Engineer: The target is an NlpC/P60 domain-containing protein from Micromonosporaceae.

Target sequence: MPADPPTAAQVLGVARRLHDVVYVWGGVSTYGIDCSGLVHLAWRRFGVRLPRDADDQARATTPLALGEERPGDLYFFARPGRGVHHIGFVSAYPGARRQMLHACYTRRRVIDEPLAGDRADTLVAVHRVSDGRVSALGAD

Starting nanobody sequence: QVQLQESGGGLVQAGGSLRLSCAASGSSIRGLLAGWYRQAPGKQREFVAISRRTYINYAGSVKGRFTISRDNAKNTVYLQMNSLEPEDTAVYYCNVLKDGETYWGQGTQVTVSA

The two are predicted to dock like this:
């Protein structure tokens, strides 16, 4: 029988285990990982093959209304006149202060932190992975 | 505090057009993430369009038919809706994100008859 599709919460659980993995531009492993590499790796462990780069990940996922995001959804960031340059996992429940689990160049590692400062100022979207393999079993 | 007021809804026949306006007051919307969403009776609210500065994105179901824009001088976000279909019938809401908080308008009804 085919395996059940993963929930976004299960994928976030895999990504959380990569907390403190060092940031390496272009990295997609436990020895070094970048922002879109974290998302790619976490989904790949459940057989969902998202594009490697953040910009393409934005195109391959379904936009949500702000405030309706749930843990395991994806925040996207872009500067004026530029495409998407950064991505992270939504890691807080609705109604709580927004948190993001992401591979952060500035902090040099995967970290779960409040969505603040430059990240809050460059937020352009929140999306959900809508591959037909993603489970609709429950909330988060 | 940002207050938002949508207008421009109404009854229109399939194939028609409407332009929605979302007038903001209490703060400038310059540089803020702003969007349009819609909710049909008995359904969850769904994404329609979002913009921040030059970044713009649309739901697949409306791409090519709807256009989000803004006029910072008038502190207003627009949604131009062309080639309307009965499936576009919904209450349309705008929102903005300011200082970590999401502000919503009260909505404007769009009804597309066959």
């Amino acid at each position: 029988m085919p395996a059940d599709p993963p929930t976004a919460a299960q994928v976030l659980g895999v990504a959380r285990r990569l907390h403190d993995v060092v940031y390496v531009w272009g990295g997609v492993s436990t020895y070094g990982i970048d922002c879109s590499g974290l998302v790619h790796l976490a989904w790949r462990r459940f057989g969902v093959r998202l594009p490697r780069d953040a910009d393409d990940q934005a195109r391959a996922t379904t936009p949500l209304a702000l405030g309706e995001e749930r843990p395991g959804d994806l925040y996207f960031f872009a500067r004026p006149g530029r495409g998407v340059h950064h991505i992270g996992f939504v890691s807080a429940y609705p109604g709580a202060r927004r948190q993001m689990l992401h591979a952060c160049y500035t902090r040099r590692r995967v970290i779960d932190e409040p969505l603040a400062g430059d990240r809050a100022d460059t937020l352009v979207a929140v999306h959900r992975v809508s591959d037909g393999r993603v489970s609709a079993l429950g909330a988060d | 505090q940002v207050q938002l007021q949508e207008s421009g809804g109404g009854l229109v026949q399939a194939g028609g057009s409407l332009r929605l306006s979302c007038a903001a007051s209490g703060s400038s919307i310059r540089g803020l993430l702003a969007g349009w969403y819609r909710q049909a009776p008995g359904k969850q609210r769904e994404f329609v369009a979002i913009s921040r500065r030059t970044y713009i994105n649309y739901a697949g179901s409306v791409k090519g038919r709807f256009t989000i824009s803004r006029d910072n001088a008038k502190n207003t976000v627009y949604l131009q809706m062309n080639s309307l279909e009965p499936e576009d019938t919904a209450v349309y809401y705008c929102n903005v994100l300011k200082d970590g908080e999401t502000y919503w308008g009260q909505g404007t009804q769009v009804t597309v008859s066959a």

All structures and outcomes here come from comparing computed predictions, not from measurements.

With each chain numbered sequentially, do the binder mutations R52K and N57P reduce its hold on the target?

Analyst: Yes, the predicted hold is reduced. Both lie in CDR2, but the binder cannot be placed reliably with or without them, so contacts offer no explanation. The starting design remains the running best.

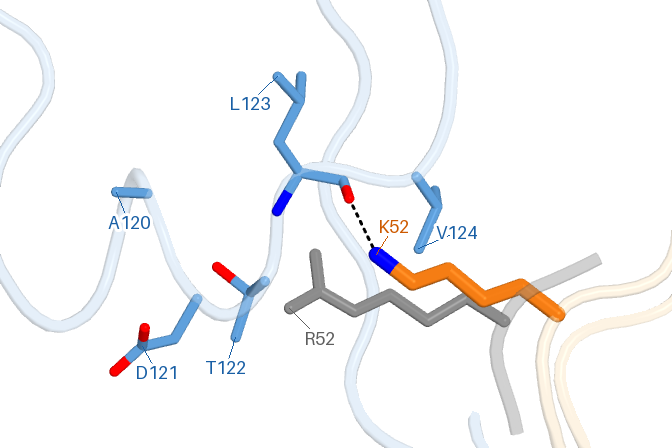
R52K near target Ala120 through Val124, with the old side chain gray, the new one orange and target residues blue. These views use one predicted model apiece and draw its polar contacts as dashes; the discussion ignores those that don't recur across predictions.

Engineer: Is the binder improved by Y55Q, also in CDR2?

Analyst: It appears not; predicted binding worsens. An aromatic ring gives way to a polar amide, but neither design docks clearly enough to show why that matters.

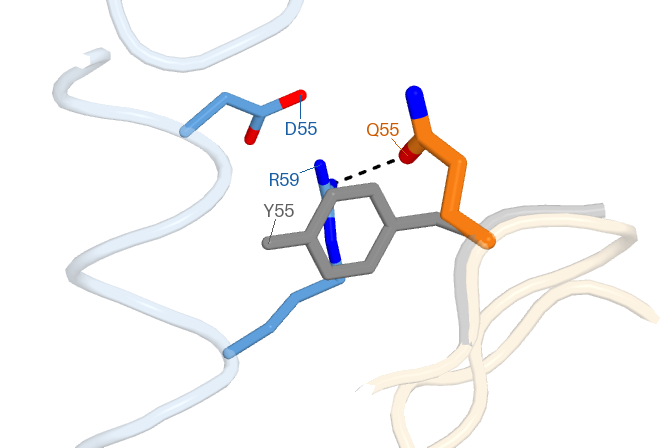
Y55Q near target Asp55 and Arg59, with the old binder laid onto the new pose.

Engineer: Does Y55H, together with N95L in CDR3, leave binding unchanged?

Analyst: No, predicted binding goes down. The binder's placement is still uncertain, and neither mutation can be blamed alone.

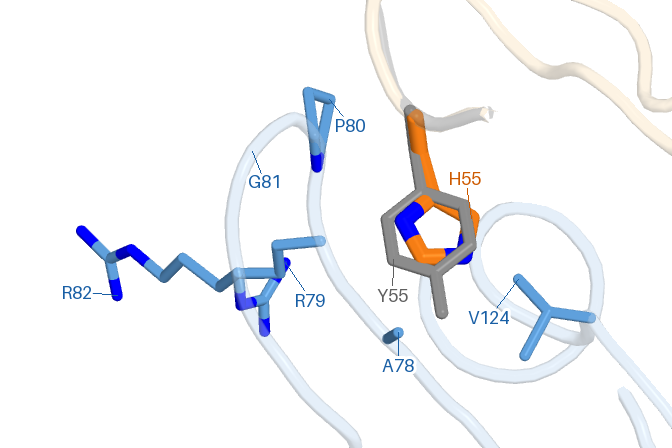
Y55H near target Ala78 through Arg82 and Val124, with the old binder laid onto the new pose.

Engineer: After R53N and T54D in CDR2, does the binder bind more or less avidly?

Analyst: Far more avidly, by prediction, and a credible pose emerges. Both new residues rest against target Pro80, and binder Asp54 hydrogen-bonds to the backbone of target Gly81. Shedding positive charge may suit a target loop containing Arg79 and Arg82, though the two mutations' shares are unknown. Both enter the running best.

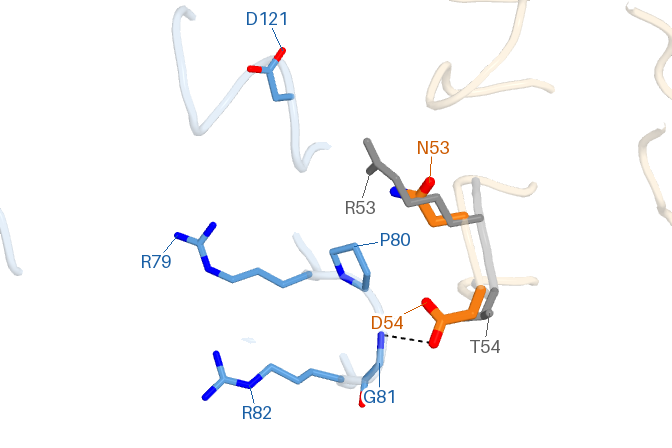
R53N and T54D beside target Arg79 through Arg82 and Asp121.

Engineer: Does R52F loosen the binder's hold?

Analyst: Yes, the modelled hold is greatly reduced. Binder Arg52 hydrogen-bonds to the backbone of target Ala120, Asp121 and Leu123, and lies against Asp121 and Val124. A phenyl ring cannot donate those bonds, which probably explains why the variant has no dependable pose.

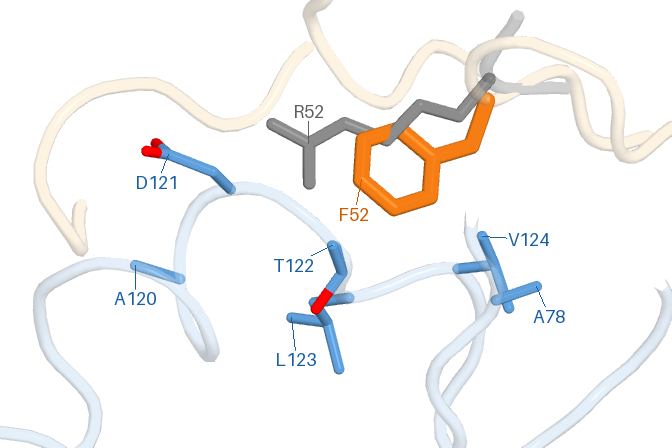
R52F laid onto the earlier pose, near target Ala78 and Ala120 through Val124.

Engineer: Does G100Q in CDR3 improve the binder?

Analyst: It appears so; predicted binding strengthens. Binder Gln100 keeps glycine's main-chain hydrogen bond to target Arg98 and adds a bond to the backbone of target Leu115. The reach of a polar side chain plausibly supplies the gain. G100Q joins the running best.

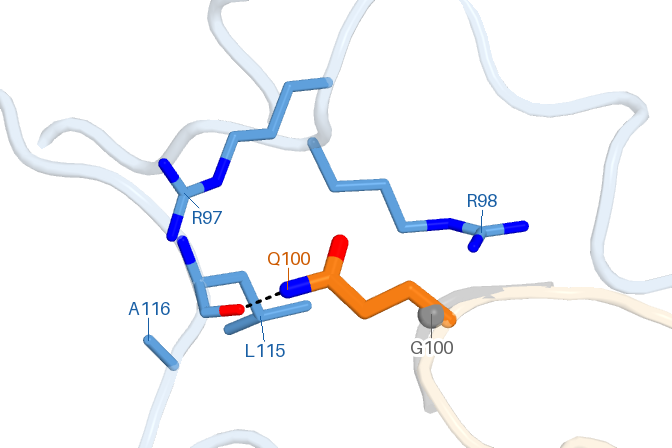
G100Q beside target Arg97, Arg98, Leu115 and Ala116.

Engineer: Is binding unchanged by Y55E?

Analyst: No, computed binding falls sharply. Binder Tyr55 sits against target Val84 and Val124, whereas the glutamate variant has no clear placement. A charged carboxylate is probably a poor partner for those nonpolar side chains.

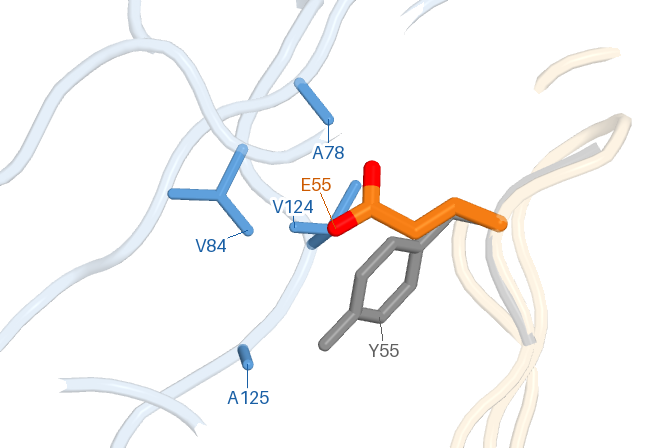
Y55E laid onto the earlier pose, near target Ala78, Val84 and Val124.

Engineer: With D54Y, does the binder bind more or less avidly?

Analyst: Much less avidly, the prediction suggests. Tyrosine leans on target Gly81 but loses aspartate's hydrogen bond to that backbone and its packing against target Pro80. This loop seems to prefer a small polar neighbor.

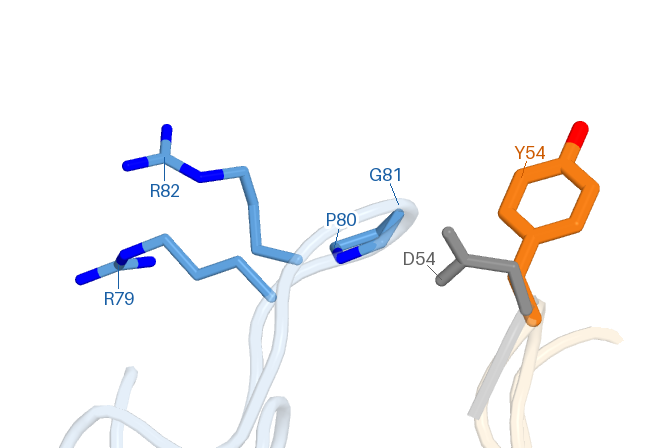
D54Y beside target Arg79, Pro80, Gly81 and Arg82.

Engineer: Does T102V in CDR3 weaken the hold?

Analyst: No, the predicted hold becomes firmer. Binder Thr102 only grazes target Leu66, Gly67 and Arg98, while valine settles against Leu66. Exchanging a hydroxyl for a methyl preserves the branched shape and likely suits the leucine better. The running best now includes T102V.

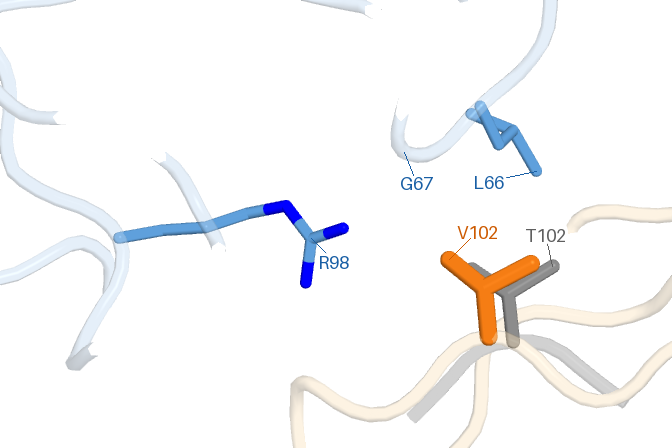
T102V beside target Leu66, Gly67 and Arg98.

Engineer: Is this design improved by Y55T?

Analyst: It appears not; modelled binding worsens greatly. In the running best, binder Tyr55 lies against target Ala78 and Val124. Threonine may be too short to cover that patch, and the pose becomes uncertain.

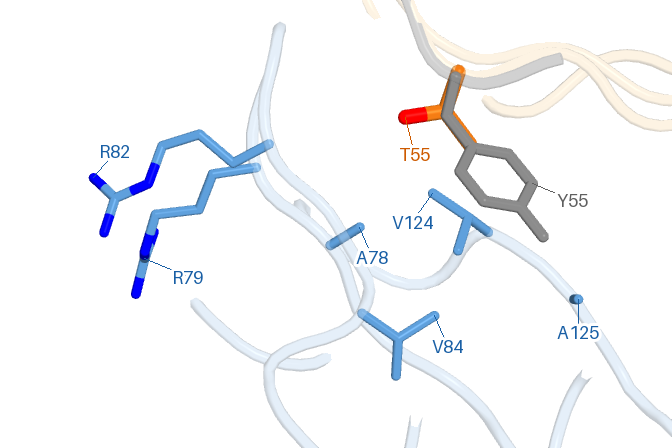
Y55T near target Ala78, Val84, Val124 and Ala125.

Engineer: With Val102 now in the binder, does D54Y leave binding unchanged?

Analyst: No, predicted binding again drops steeply. Tyrosine merely brushes target Pro80 and Gly81, losing aspartate's packing and hydrogen bond. Binder Gln100 gains a bond to the backbone of target Arg98, apparently too little to compensate.

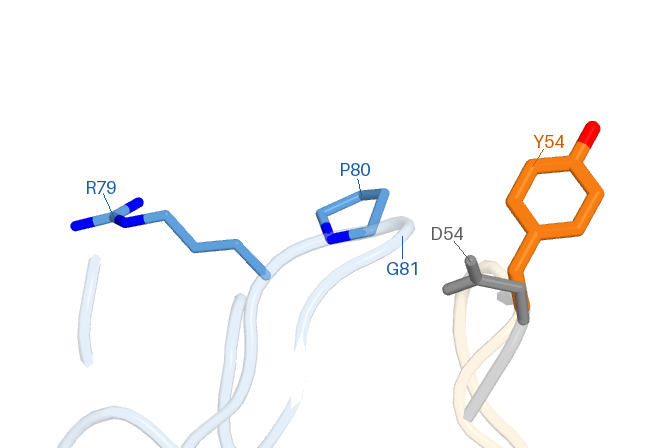
D54Y beside target Arg79, Pro80 and Gly81.

Engineer: After A34V in CDR1, is binding more or less avid?

Analyst: Apparently neither; predicted binding looks about the same. Neither alanine nor valine keeps a consistent contact with the target, so the extra bulk probably adds little. The running best retains Ala34.

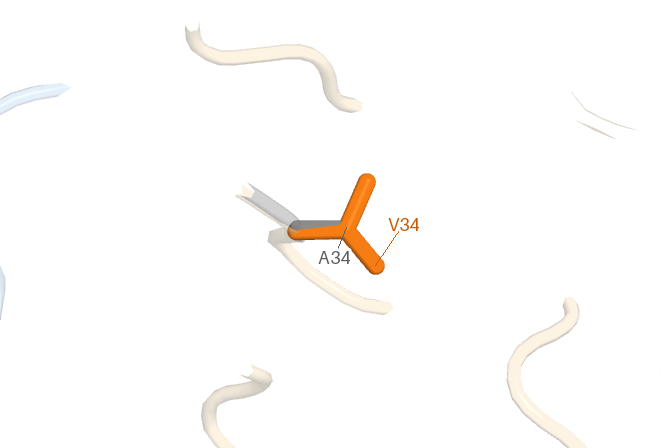
A34V, with no target residue close enough to be drawn.

Engineer: Do D54T and Q100N together reduce the hold?

Analyst: No, the computed hold is essentially unaffected. Binder Thr54 keeps the hydrogen bond to target Gly81 but loses the packing against Pro80. Binder Asn100 retains its main-chain bond to target Arg98, and trades the bond to target Leu115 for one to the Ala96 backbone and another to Arg98. Both swaps may be tolerated, or their effects may cancel. Neither is carried forward.

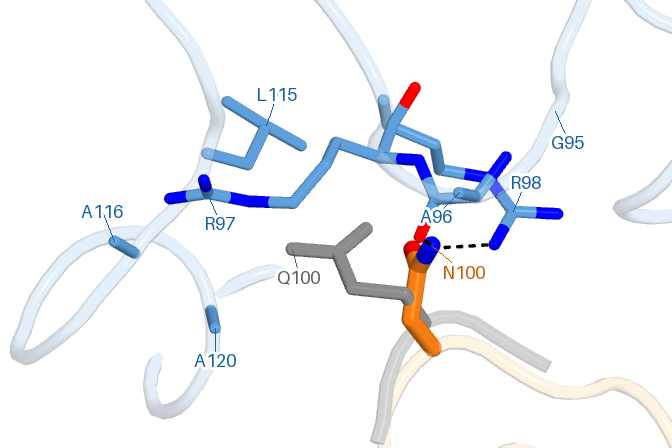
Q100N near target Ala96, Arg98 and Leu115.

Engineer: Is the binder improved by L33D in CDR1, combined with R52P?

Analyst: It appears not; expected binding is far worse, with no reliable pose. Binder Leu33 normally nestles against target Leu66, Leu123 and Val124, an unpromising setting for a charge. Proline, meanwhile, cannot donate the hydrogen bonds of binder Arg52. Either mutation could be responsible.

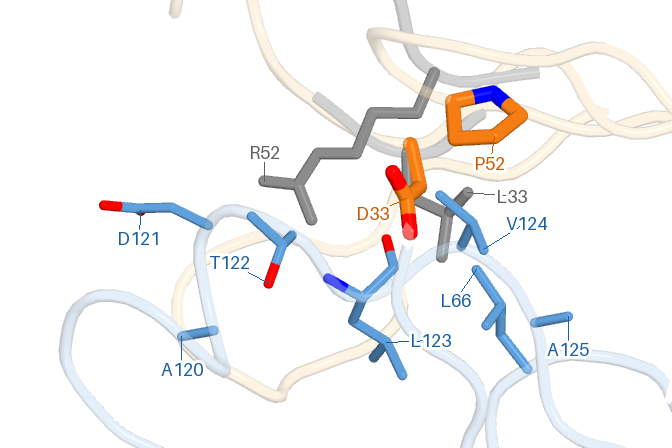
L33D and R52P laid onto the earlier pose, near target Leu66 and Ala120 through Ala125.

Engineer: Does Y55V leave binding as it is?

Analyst: No, predicted binding goes down a long way. Tyrosine's contact with target Ala78 and Val124 gives way to an uncertain placement. Since valine is nonpolar, hydrophobicity alone seems insufficient, and the ring's reach and shape probably matter.

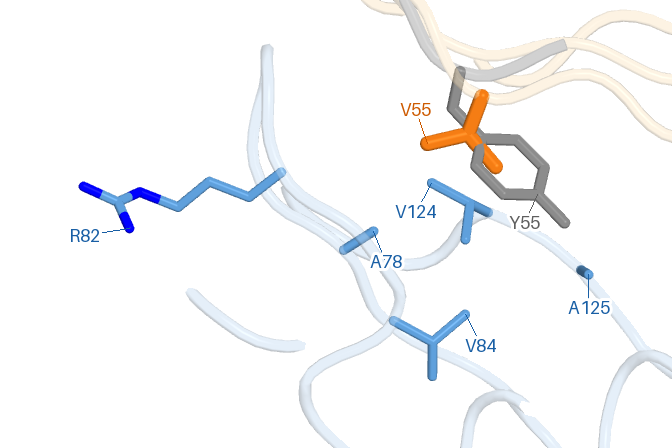
Y55V near target Ala78, Val84 and Val124.

Engineer: After R52H, does the binder bind more or less avidly?

Analyst: Far less avidly, as modelled, and it no longer docks convincingly. Histidine can donate hydrogen bonds, but probably lacks arginine's length and spread of donors for bridging the backbone of target Ala120, Asp121 and Leu123.

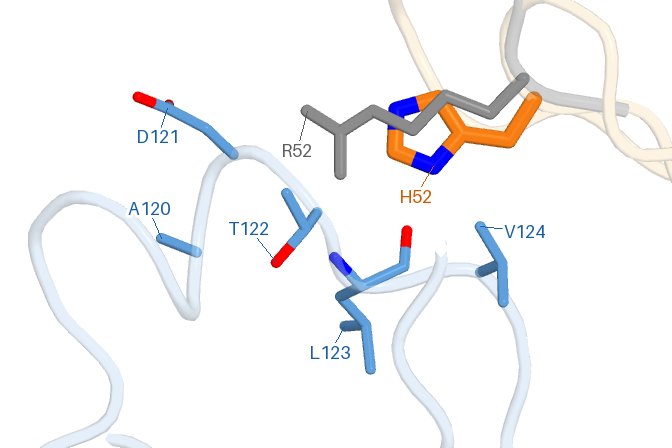
R52H beside target Ala120 through Val124.

Engineer: Do L33R and Y55W weaken the hold?

Analyst: Yes, the predicted hold is much weaker, and the pose is unclear. Arginine brings charge where binder Leu33 meets target Leu66, Leu123 and Val124. Tryptophan may be too bulky for tyrosine's place against target Ala78 and Val124, but this pair cannot show whether it is tolerated alone.

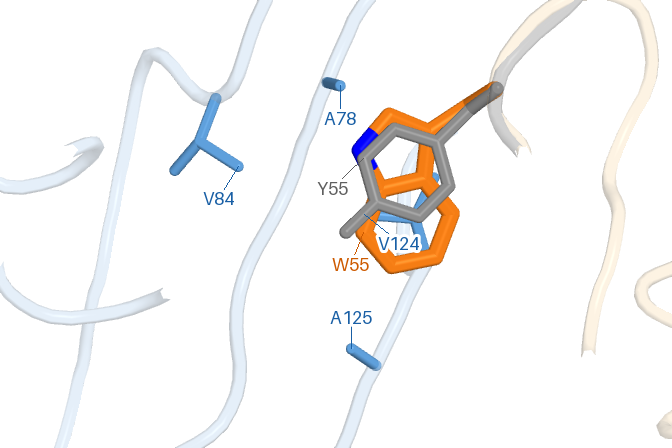
Y55W laid onto the earlier pose, near target Ala78, Val84 and Val124.

Engineer: Do L33Y and Q100I improve the binder?

Analyst: It appears not; computed binding worsens greatly, leaving no trustworthy pose. Tyrosine may crowd the patch that binder Leu33 fits, while isoleucine lacks the amide with which binder Gln100 can bond to target Leu115. Their effects cannot be separated, and neither is kept.

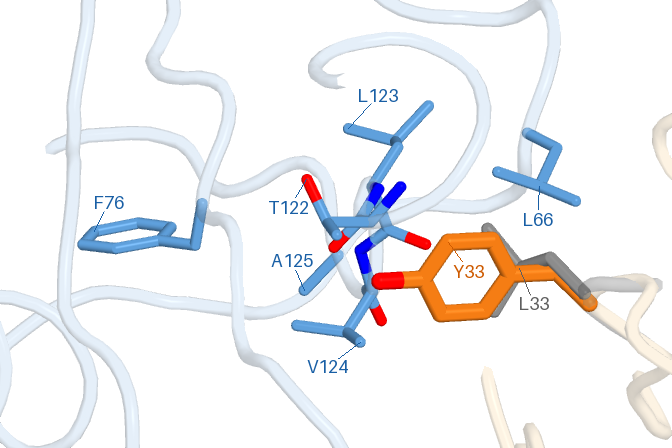
L33Y laid onto the earlier pose, near target Leu66, Phe76, Leu123 and Val124.

Engineer: Which design is best overall?

Analyst: The one carrying R53N, T54D, G100Q and T102V. It is predicted to bind far better than the start, with moderate confidence in its interface.

Final sequence: QVQLQESGGGLVQAGGSLRLSCAASGSSIRGLLAGWYRQAPGKQREFVAISRNDYINYAGSVKGRFTISRDNAKNTVYLQMNSLEPEDTAVYYCNVLKDQEVYWGQGTQVTVSA

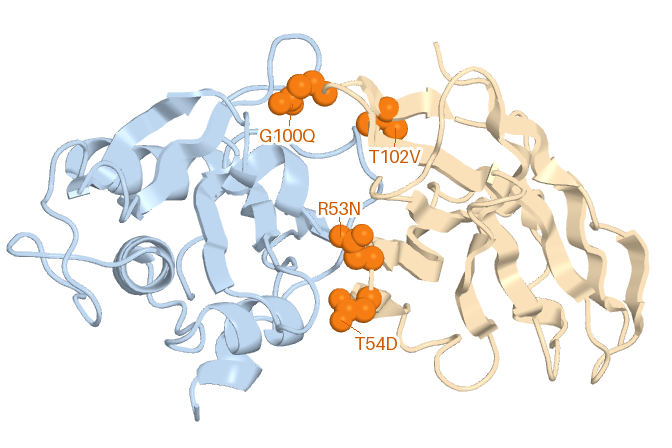
The final complex, with the target pale blue, the binder pale orange and side chains that differ from the start as orange spheres.

Engineer: What does this target want from a binder?

Analyst: The predictions favor hydrogen bonds to exposed target backbone, alongside closely fitted nonpolar contacts. Binder Arg52 bridges target Ala120, Asp121 and Leu123, and binder Tyr55 covers target Ala78 and Val124. Every single replacement tried at either position fares worse. Binder Leu33 fits against target Leu66, Leu123 and Val124, although its replacements appear only in paired mutations.

Small polar residues are favored at binder positions 53 and 54, beside target Pro80 and Gly81. An amide suits binder position 100, near target Arg98 and Leu115, and valine suits position 102, against target Leu66. Binder Leu97 also meets that leucine, while framework Tyr37 and Trp104 rest on target Ala65, and framework Phe47 on target Pro63, though no mutation tests these.

The predictions argue against shortening Arg52 or removing its donors, giving up the ring of Tyr55, and placing tyrosine at binder position 54. More tentatively, they disfavor charge or extra bulk at binder position 33.